Substitutions in a nanobody designed against a deazaflavin-dependent oxidoreductase

The target is a nitroreductase family deazaflavin-dependent oxidoreductase from Terrabacteria group bacterium ANGP1.

Target sequence: MADWNASVIDDFHAKRGKGIGPWGDNLLLLTTRGAKSGQLRTTPLVYHRDGERYVIAASKGGAPTHPGWYHNLVKYRAAEIEVGTEKFKVRATPIPKGVERDRLYEAHGNVFAGFRDYPKKTKRIIPVVILERIR

Starting nanobody, numbered sequentially along the chain: QVQLVESGGGLVQPGGSLRLSCAASGFTFSSYIMNWYRQVPGQGLEWVTSIDTDGSTKYADSVKGRFTVSRDNPKSTVSLQMNSLKPEDTGVYYCMALQWYDIENPHWGQGTQVTVSS

In silico complex, binder last:
Amino acid sequence: MADWNASVIDDFHAKRGKGIGPWGDNLLLLTTRGAKSGQLRTTPLVYHRDGERYVIAASKGGAPTHPGWYHNLVKYRAAEIEVGTEKFKVRATPIPKGVERDRLYEAHGNVFAGFRDYPKKTKRIIPVVILERIR
Amino acid sequence: QVQLVESGGGLVQPGGSLRLSCAASGFTFSSYIMNWYRQVPGQGLEWVTSIDTDGSTKYADSVKGRFTVSRDNPKSTVSLQMNSLKPEDTGVYYCMALQWYDIENPHWGQGTQVTVSS
Repeated sequence: MADWNASVIDDFHAKRGKGIGPWGDNLLLLTTRGAKSGQLRTTPLVYHRDGERYVIAASKGGAPTHPGWYHNLVKYRAAEIEVGTEKFKVRATPIPKGVERDRLYEAHGNVFAGFRDYPKKTKRIIPVVILERIR
Repeated sequence: QVQLVESGGGLVQPGGSLRLSCAASGFTFSSYIMNWYRQVPGQGLEWVTSIDTDGSTKYADSVKGRFTVSRDNPKSTVSLQMNSLKPEDTGVYYCMALQWYDIENPHWGQGTQVTVSS
């Protein structure tokens, strides 16, 4: 297969961020600076809205370790996202545990049922990250 | 070892029906989002339908009302019932599994040919 990540990103742009395969309208493109490399990497991720905030989850399929993009956001606390046709900078607030994490993660499971199964696969608490637009 | 094996493809006349099946092994099937994609000659890979872990489904506009996806978790199979087939549905149909909405690591089957022709 060709680069699947690149293929999803191309489809996202062609469809103006809407109706993207299994993810529908709930896909954003997250661009982070690599925690070790310093290089920019763009990852398509599922999100939901919490008011004006964008919420993503570091579930990595229930894997025992956090995804690379989560570590990048812990280090740099800032990123760029593309949602629909808009591209803008965000402040990232990781929420690794607690009541607010639980509430936001449950909300993710209401949008995509598969999220409810991921905690059953791992001992780690799956963090969520709040992304808030910076002017 | 993750394996996805599609079956049920073949030659059918316009207006006919086919049922595709995808047998999965090597992973916890019930925790995966299962998908059907197709490769139409001369075109890129096109998403057809998805079925989530709770059985909820989504369909491409081009197949809504004609195609039905289903899953049988005890048997580790996903099926695609294709009715009212059109020549435009001709292509190689691939089963694809996403463990998570982890876009970087899909698992693909080898594909099964569907030909809709007089």

All structures and effects described here are computational predictions, assessed at the binding interface rather than measured.

(1) The nanobody substitution p.Gln99Asn, in CDR3, strengthens the modelled interaction and gives the new baseline. Gln99 makes a backbone hydrogen bond to target Tyr118, which Asn99 only grazes. The neighbouring Trp100 leaves target Gly61 and Tyr118 for Trp23, Val46 and Phe112, while the binder's Tyr101 loses Trp23. The gain probably comes from reseating the indole among hydrophobic side chains.

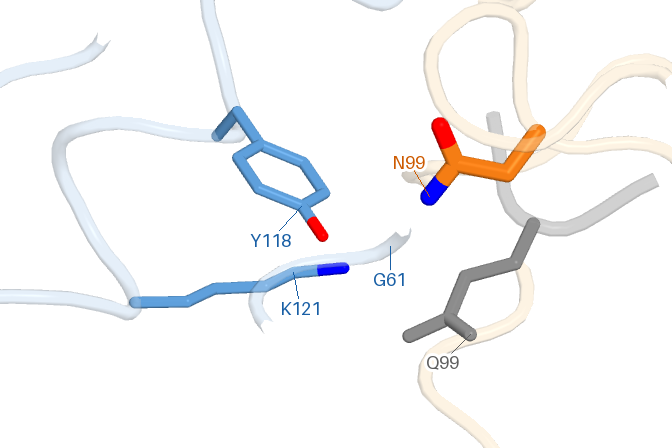
The p.Gln99Asn site near target Gly61, Tyr118 and Lys121, with the old side chain in gray, the new one in orange and target residues in blue. Each close-up shows one of several predicted models, with close polar atoms joined by dashes; only those that persist from model to model count as bonds in the text.

(2) With p.Asp52Gly in CDR2, the modelled interaction gets weaker, and the baseline stays. Asp52 lightly touches target Phe112, Ala113 and Gly114, whereas glycine makes no lasting contact. The binder's Trp100 also loses target Phe115, and a new salt bridge from binder Glu104 to target Arg41 does not compensate. The aspartate may help position the nearby loops.

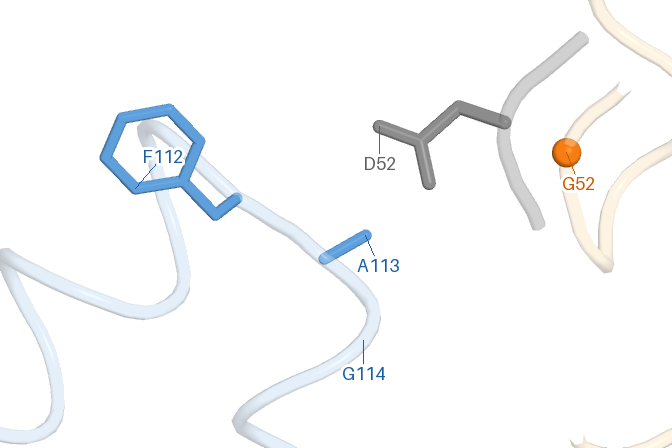
The p.Asp52Gly site beside target Phe112, Ala113 and Gly114.

(3) The CDR3 substitution p.Tyr101Glu leaves the modelled interaction about the same and is not kept. Tyr101 packs against target Ser59, Tyr105, Phe115, Tyr118 and Ile126, with hydrogen bonds to Ser59, Tyr105 and the Phe115 backbone. Glutamate lacks these bonds and rests on Ser59, Lys60 and Phe115. A new backbone hydrogen bond from binder Trp100 to target Tyr118 may offset the loss.

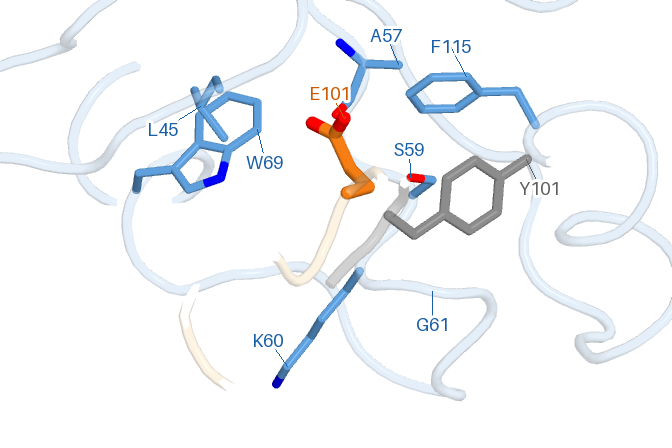
The p.Tyr101Glu site with target Ser59, Lys60, Gly61 and Phe115.

(4) After p.Lys58Ser in CDR2, the modelled interaction is much weaker, and the candidate is dropped. Lys58 only brushes target Pro22, Trp23 and Gly24, yet the serine variant has no reliably predicted pose. Such light contacts do not explain so large an effect.

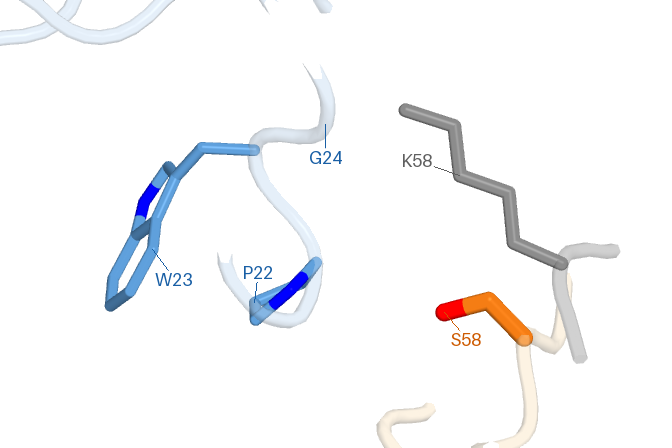
The p.Lys58Ser site near target Pro22, Trp23 and Gly24.

(5) Combining p.Met96Val and p.Tyr101Met in CDR3 makes little difference to the modelled interaction, so the baseline stands. The shorter Val96 loses methionine's packing on target Trp4. Met101 covers the same target residues as tyrosine, without its hydrogen bonds. The binder's Asn99 and Trp100 gain hydrogen bonds to target Tyr118, which may balance these losses.

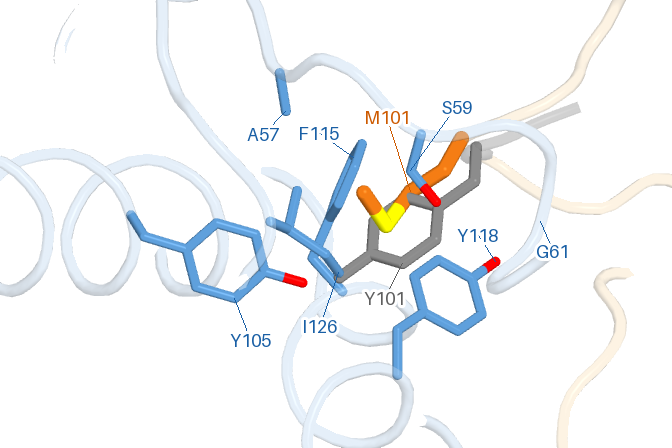
The p.Tyr101Met site among target Ser59, Tyr105, Phe115, Tyr118 and Ile126.

(6) The modelled interaction is essentially unchanged by p.Tyr101Arg, which is not retained. Arginine keeps tyrosine's contacts with target Ser59 and Phe115, loses Tyr105, Tyr118 and Ile126, and adds backbone-to-backbone hydrogen bonds with Lys60 and Gly61. Since acidic and basic replacements fare alike, the tyrosine ring appears dispensable.

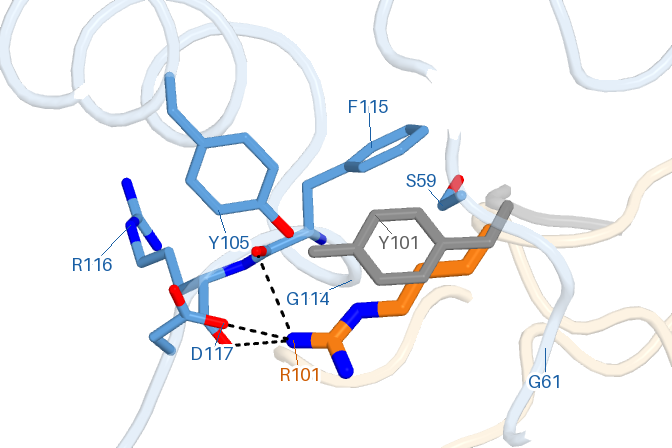
The p.Tyr101Arg site with target Ser59, Gly61, Tyr105 and Phe115.

(7) Introducing p.Asp54Trp in CDR2 greatly weakens the modelled interaction, and the baseline is kept. Asp54 packs against target Ala113, but with tryptophan the complex cannot be placed with confidence. A bulky indole may fit poorly against this helix, although no dependable pose confirms it.

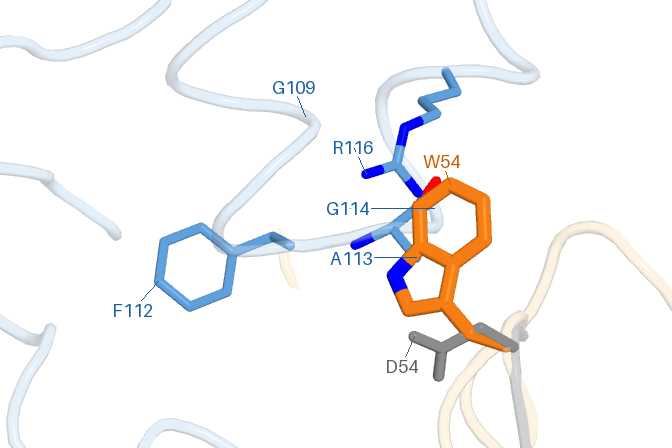
The p.Asp54Trp variant laid onto the earlier design's pose, near target Phe112, Ala113, Gly114 and Arg116.

(8) Together, p.Trp100Tyr and p.Tyr101Asp make the modelled interaction stronger, and this candidate becomes the baseline. Tyr100 keeps tryptophan's packing on target Trp23, Val46, Phe112 and Phe115, loses Pro22, and adds Gly114 and a backbone hydrogen bond to Tyr118. Asp101 gives up target Tyr105 and Ile126 but hydrogen-bonds to the Ser59 side chain and the backbone of Ser59, Lys60 and Gly61. A short carboxylate plausibly suits this loop's backbone amides, though this candidate alone cannot separate the two substitutions.

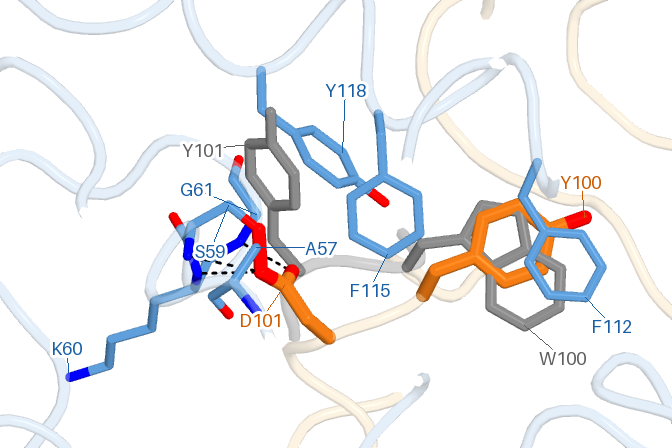
The p.Trp100Tyr and p.Tyr101Asp sites with target Ser59, Lys60, Gly61, Phe112, Phe115 and Tyr118.

(9) Reversing the charge with p.Asp101Lys weakens the modelled interaction, so aspartate stays. Lysine still bonds to target Ser59, Lys60 and Gly61, but through its own backbone, and it no longer packs on Lys60. The binder also loses packing on target Gly61, Gly114 and Asp117. An amine cannot accept hydrogen bonds as the carboxylate does, which may account for the decline.

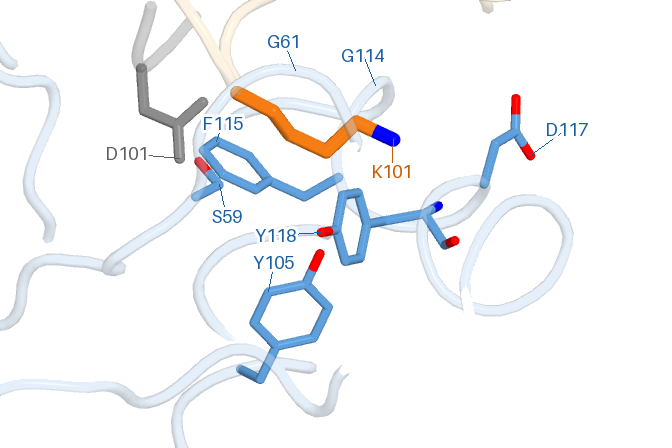
The p.Asp101Lys site with target Ser59, Gly61, Phe115 and Tyr118.

(10) The reversion p.Tyr100Trp yields a stronger modelled interaction and is carried forward. Tryptophan retains all of tyrosine's contacts and also reaches target Pro22, while binder Asn99 gains a hydrogen bond to target Tyr118. The larger ring probably fills the hydrophobic site more fully. The new baseline differs from candidate 1 only by Asp101, which points to aspartate as the source of the gain in candidate 8.

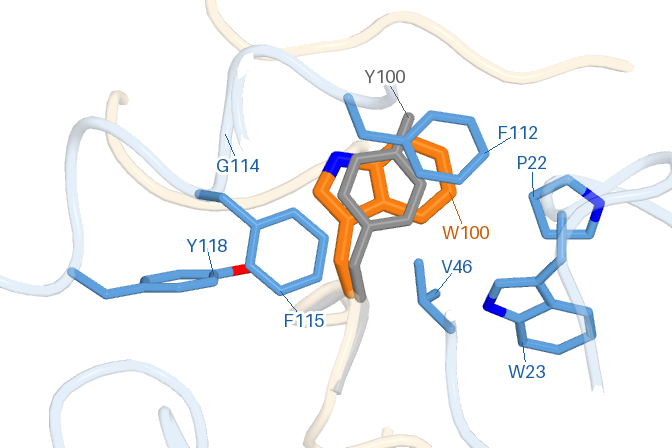
The p.Tyr100Trp site among target Pro22, Trp23, Val46, Phe112, Phe115 and Tyr118.

(11) With p.Asn99Asp, p.Asp101Thr and p.Ile103Asn in CDR3, the modelled interaction becomes far weaker, and none is kept. Asp99 lacks asparagine's hydrogen bond to target Tyr118. Thr101 loses aspartate's bonds to the target's Ser59–Gly61 loop and packs only on Lys60. Ile103 has a backbone hydrogen bond to target Trp4 and lies against Val8, Trp23, Pro44 and Leu45, whereas polar Asn103 merely skims Asn5. Both polar anchoring and hydrophobic packing suffer, so no single substitution can be blamed.

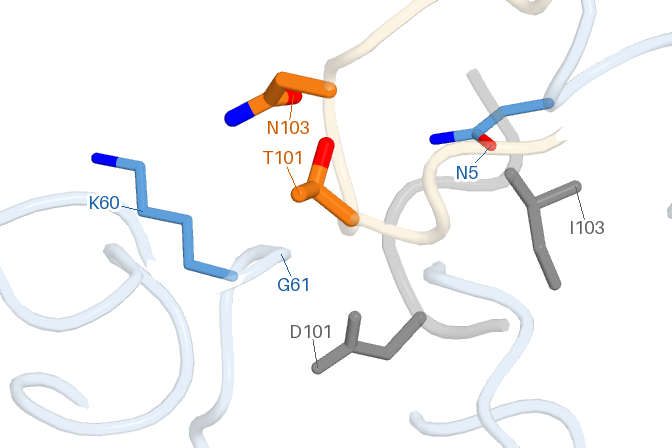
The p.Asp101Thr and p.Ile103Asn sites near target Asn5, Lys60 and Gly61, with the old binder laid onto the new pose.

(12) A candidate carrying p.Asn35Ala in CDR1 with p.Asp54Tyr and p.Lys58Arg in CDR2 has a weaker modelled interaction and is set aside. Position 35 hardly touches target Pro22 in either form. Tyr54 keeps target Ala113 and adds a hydrogen bond to Arg116, while Arg58 bonds to the backbone of target Gly21 instead of Pro22. However, the binder's Asp52, Thr53 and Asn99 lose hydrogen bonds to target Ala113, Asp117 and Tyr118, respectively, which may outweigh the additions.

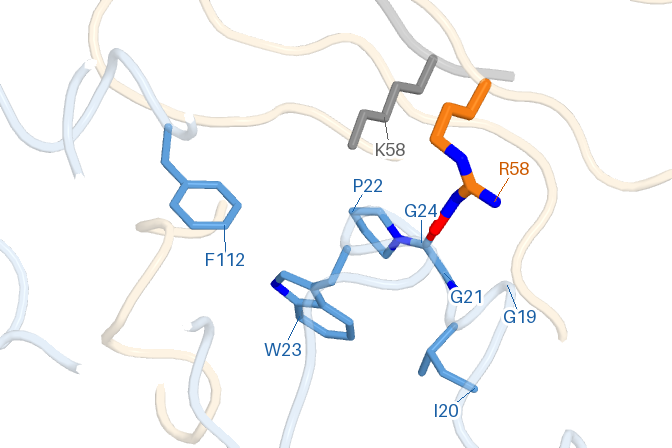
The p.Lys58Arg site beside target Gly21, Pro22, Trp23 and Gly24.

(13) Pairing p.Ser50Asn with p.Asp52Glu in CDR2 sharply weakens the modelled interaction, and the baseline remains. Position 50 stays in marginal contact with target Pro22. Asp52 hydrogen-bonds to the backbone of target Ala113 and Gly114, and Glu52 loses these bonds despite having the same charge. Side-chain length may matter here, although Asn50 could also contribute.

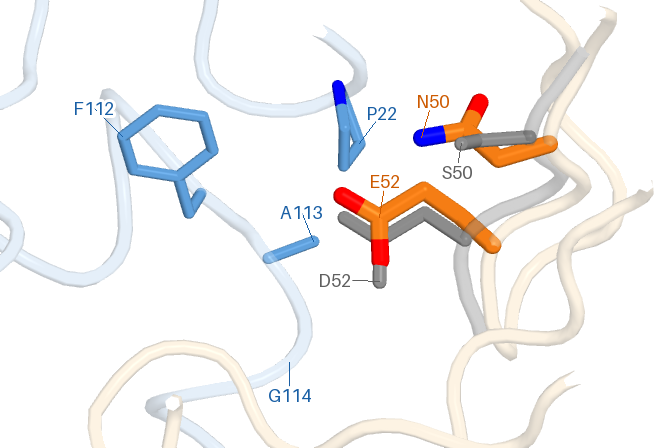
The p.Ser50Asn and p.Asp52Glu sites with target Pro22, Phe112, Ala113 and Gly114.

(14) The modelled interaction gets weaker with p.Asn99Arg and p.Asp101Tyr, and neither is adopted. Arg99 packs on target Tyr118 but loses asparagine's hydrogen bond to it and the contact with Gly61. Tyr101 packs against target Ser59, Lys60, Phe115 and Tyr118 without aspartate's hydrogen bonds. Packing seems a poor replacement for these polar contacts, though the two effects are not separated.

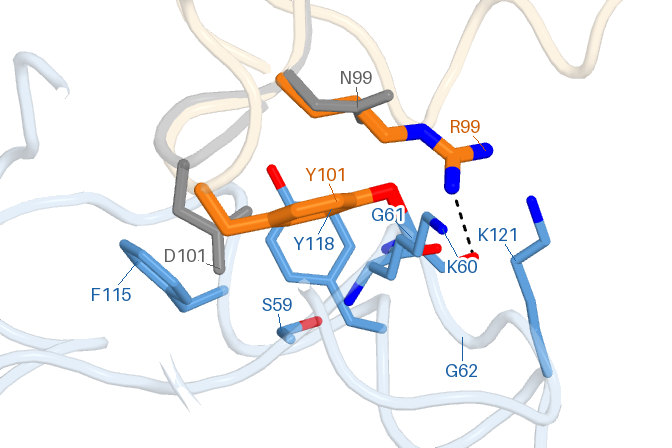
The p.Asn99Arg and p.Asp101Tyr sites with target Ser59, Lys60, Gly61, Phe115 and Tyr118.

(15) When p.Asp54Tyr is combined with p.Trp100Gly, the modelled interaction weakens, and the baseline is unchanged. Tyr54 packs on target Ala113 as aspartate does. Gly100 gives up the indole's broad hydrophobic contact and only grazes target Phe112 and Tyr118. The binder's Ile33 and Asp101 pick up Phe112, but its Asp52 and Thr53 lose hydrogen bonds. The missing ring is a likely cause, although Tyr54 may share responsibility.

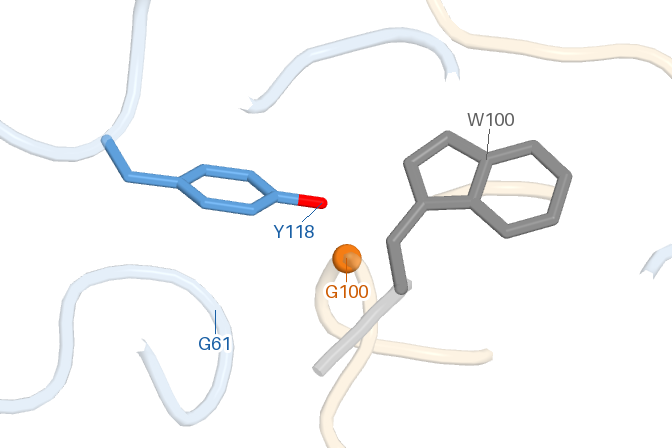
The p.Trp100Gly site near target Gly61 and Tyr118, with the old binder laid onto the new pose.

(16) Adding p.Ser31Phe in CDR1 with p.Ile103Leu and p.Pro106Thr in CDR3 strengthens the modelled interaction, and all three enter the baseline. Phe31 replaces serine's hydrogen bond to target Lys121 with packing on Asp117 and Lys121. Leu103 keeps target Val8, Trp23 and Pro44, trading Leu45 and a backbone hydrogen bond to Trp4 for packing on Trp4 and Asn5. Thr106 rests on Trp4 as proline does. The binder's Trp100 gains contacts with target Gly61 and Tyr118, while its Asn99 and Asp101 lose some hydrogen bonding. Broader packing may explain the gain, which cannot be assigned to any one substitution.

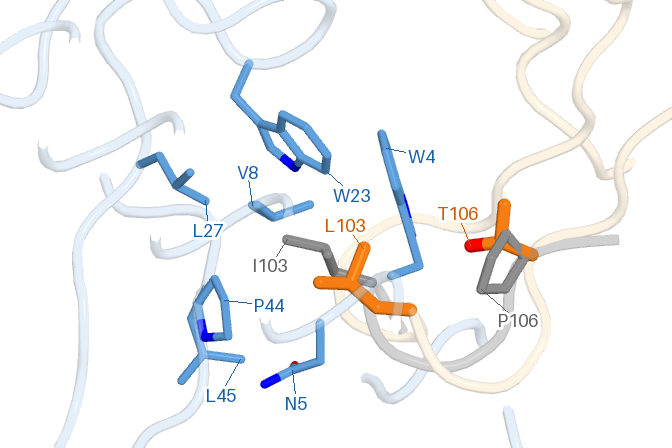
The p.Ile103Leu and p.Pro106Thr sites with target Trp4, Asn5, Val8, Trp23 and Pro44.

(17) On its own, p.Trp100Ser leaves the modelled interaction much weaker, so tryptophan is retained. Serine hydrogen-bonds to target Tyr118 and touches Phe112, but loses the packing on Pro22, Trp23, Val46, Gly114, Phe115 and Tyr118. A small polar side chain apparently cannot fill this hydrophobic site.

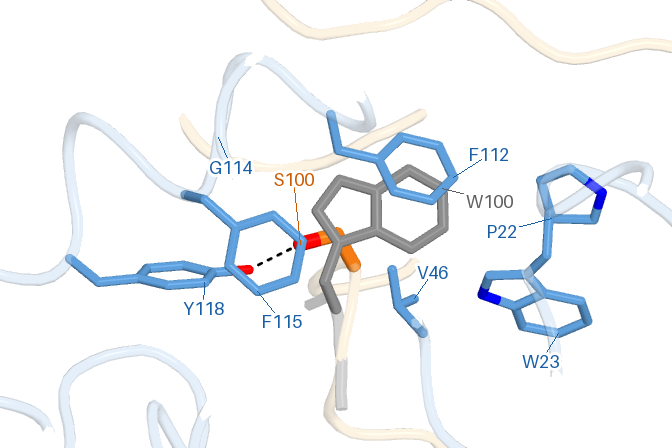
The p.Trp100Ser site among target Pro22, Trp23, Val46, Phe112, Phe115 and Tyr118.

(18) With p.Asp101Val, the modelled interaction is far weaker, and the baseline holds. Here Asp101 packs on target Leu45 and Phe115 and hydrogen-bonds to Ser59 and the Val46 backbone. The valine variant has no dependable pose. Its branched, nonpolar side chain cannot form the carboxylate's bonds and may fit poorly, but this remains an inference.

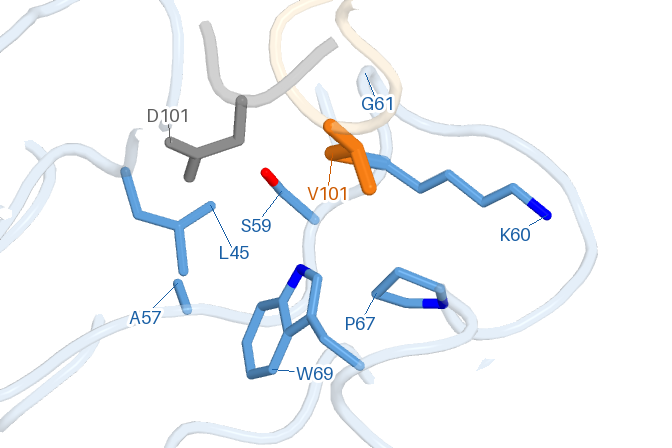
The p.Asp101Val site with target Leu45, Ala57, Ser59, Lys60 and Gly61.

The best design overall is candidate 16, which carries p.Ser31Phe, p.Gln99Asn, p.Tyr101Asp, p.Ile103Leu and p.Pro106Thr. Its interface is predicted with confidence, and its modelled interaction is far stronger than that of the starting nanobody.

Final sequence: QVQLVESGGGLVQPGGSLRLSCAASGFTFSFYIMNWYRQVPGQGLEWVTSIDTDGSTKYADSVKGRFTVSRDNPKSTVSLQMNSLKPEDTGVYYCMALNWDDLENTHWGQGTQVTVSS

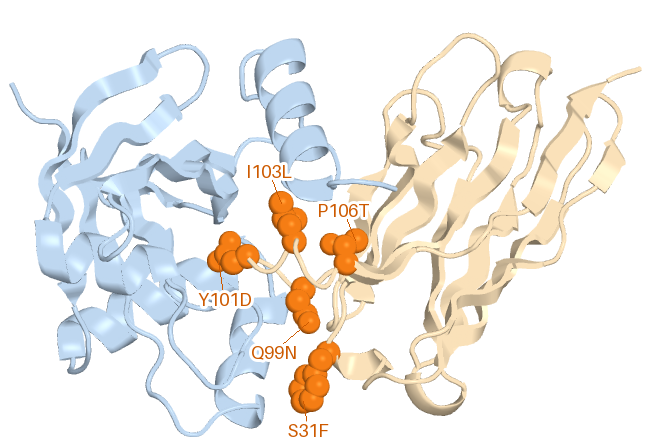
The whole final complex, with the target in pale blue, the binder in pale orange and side chains that differ from the start as orange spheres.

Against this target, the predictions favor an interface led by CDR3. Binder position 100 does best with a large aromatic side chain, tryptophan ahead of tyrosine, set among target Pro22, Trp23, Val46, Phe112, Phe115 and Tyr118. Position 101 favors a short hydrogen-bond acceptor, aspartate, near target Ser59, and position 99 favors asparagine over glutamine. Aliphatic leucine or isoleucine at 103 covers target Val8, Trp23 and Pro44, while the binder's Tyr37, Met96, Thr106 and Trp108 surround target Trp4. In CDR2, the predictions favor keeping Lys58, along with Asp52 and Asp54 beside target Ala113. Phenylalanine at 31 is supported only in combination.

The predictions disfavor serine at binder position 100 or 58, valine or lysine at 101, glycine at 52 and tryptophan at 54. Glycine at 100, asparagine at 103, glutamate at 52 and charged residues at 99 also warrant caution, although each appears only alongside other substitutions.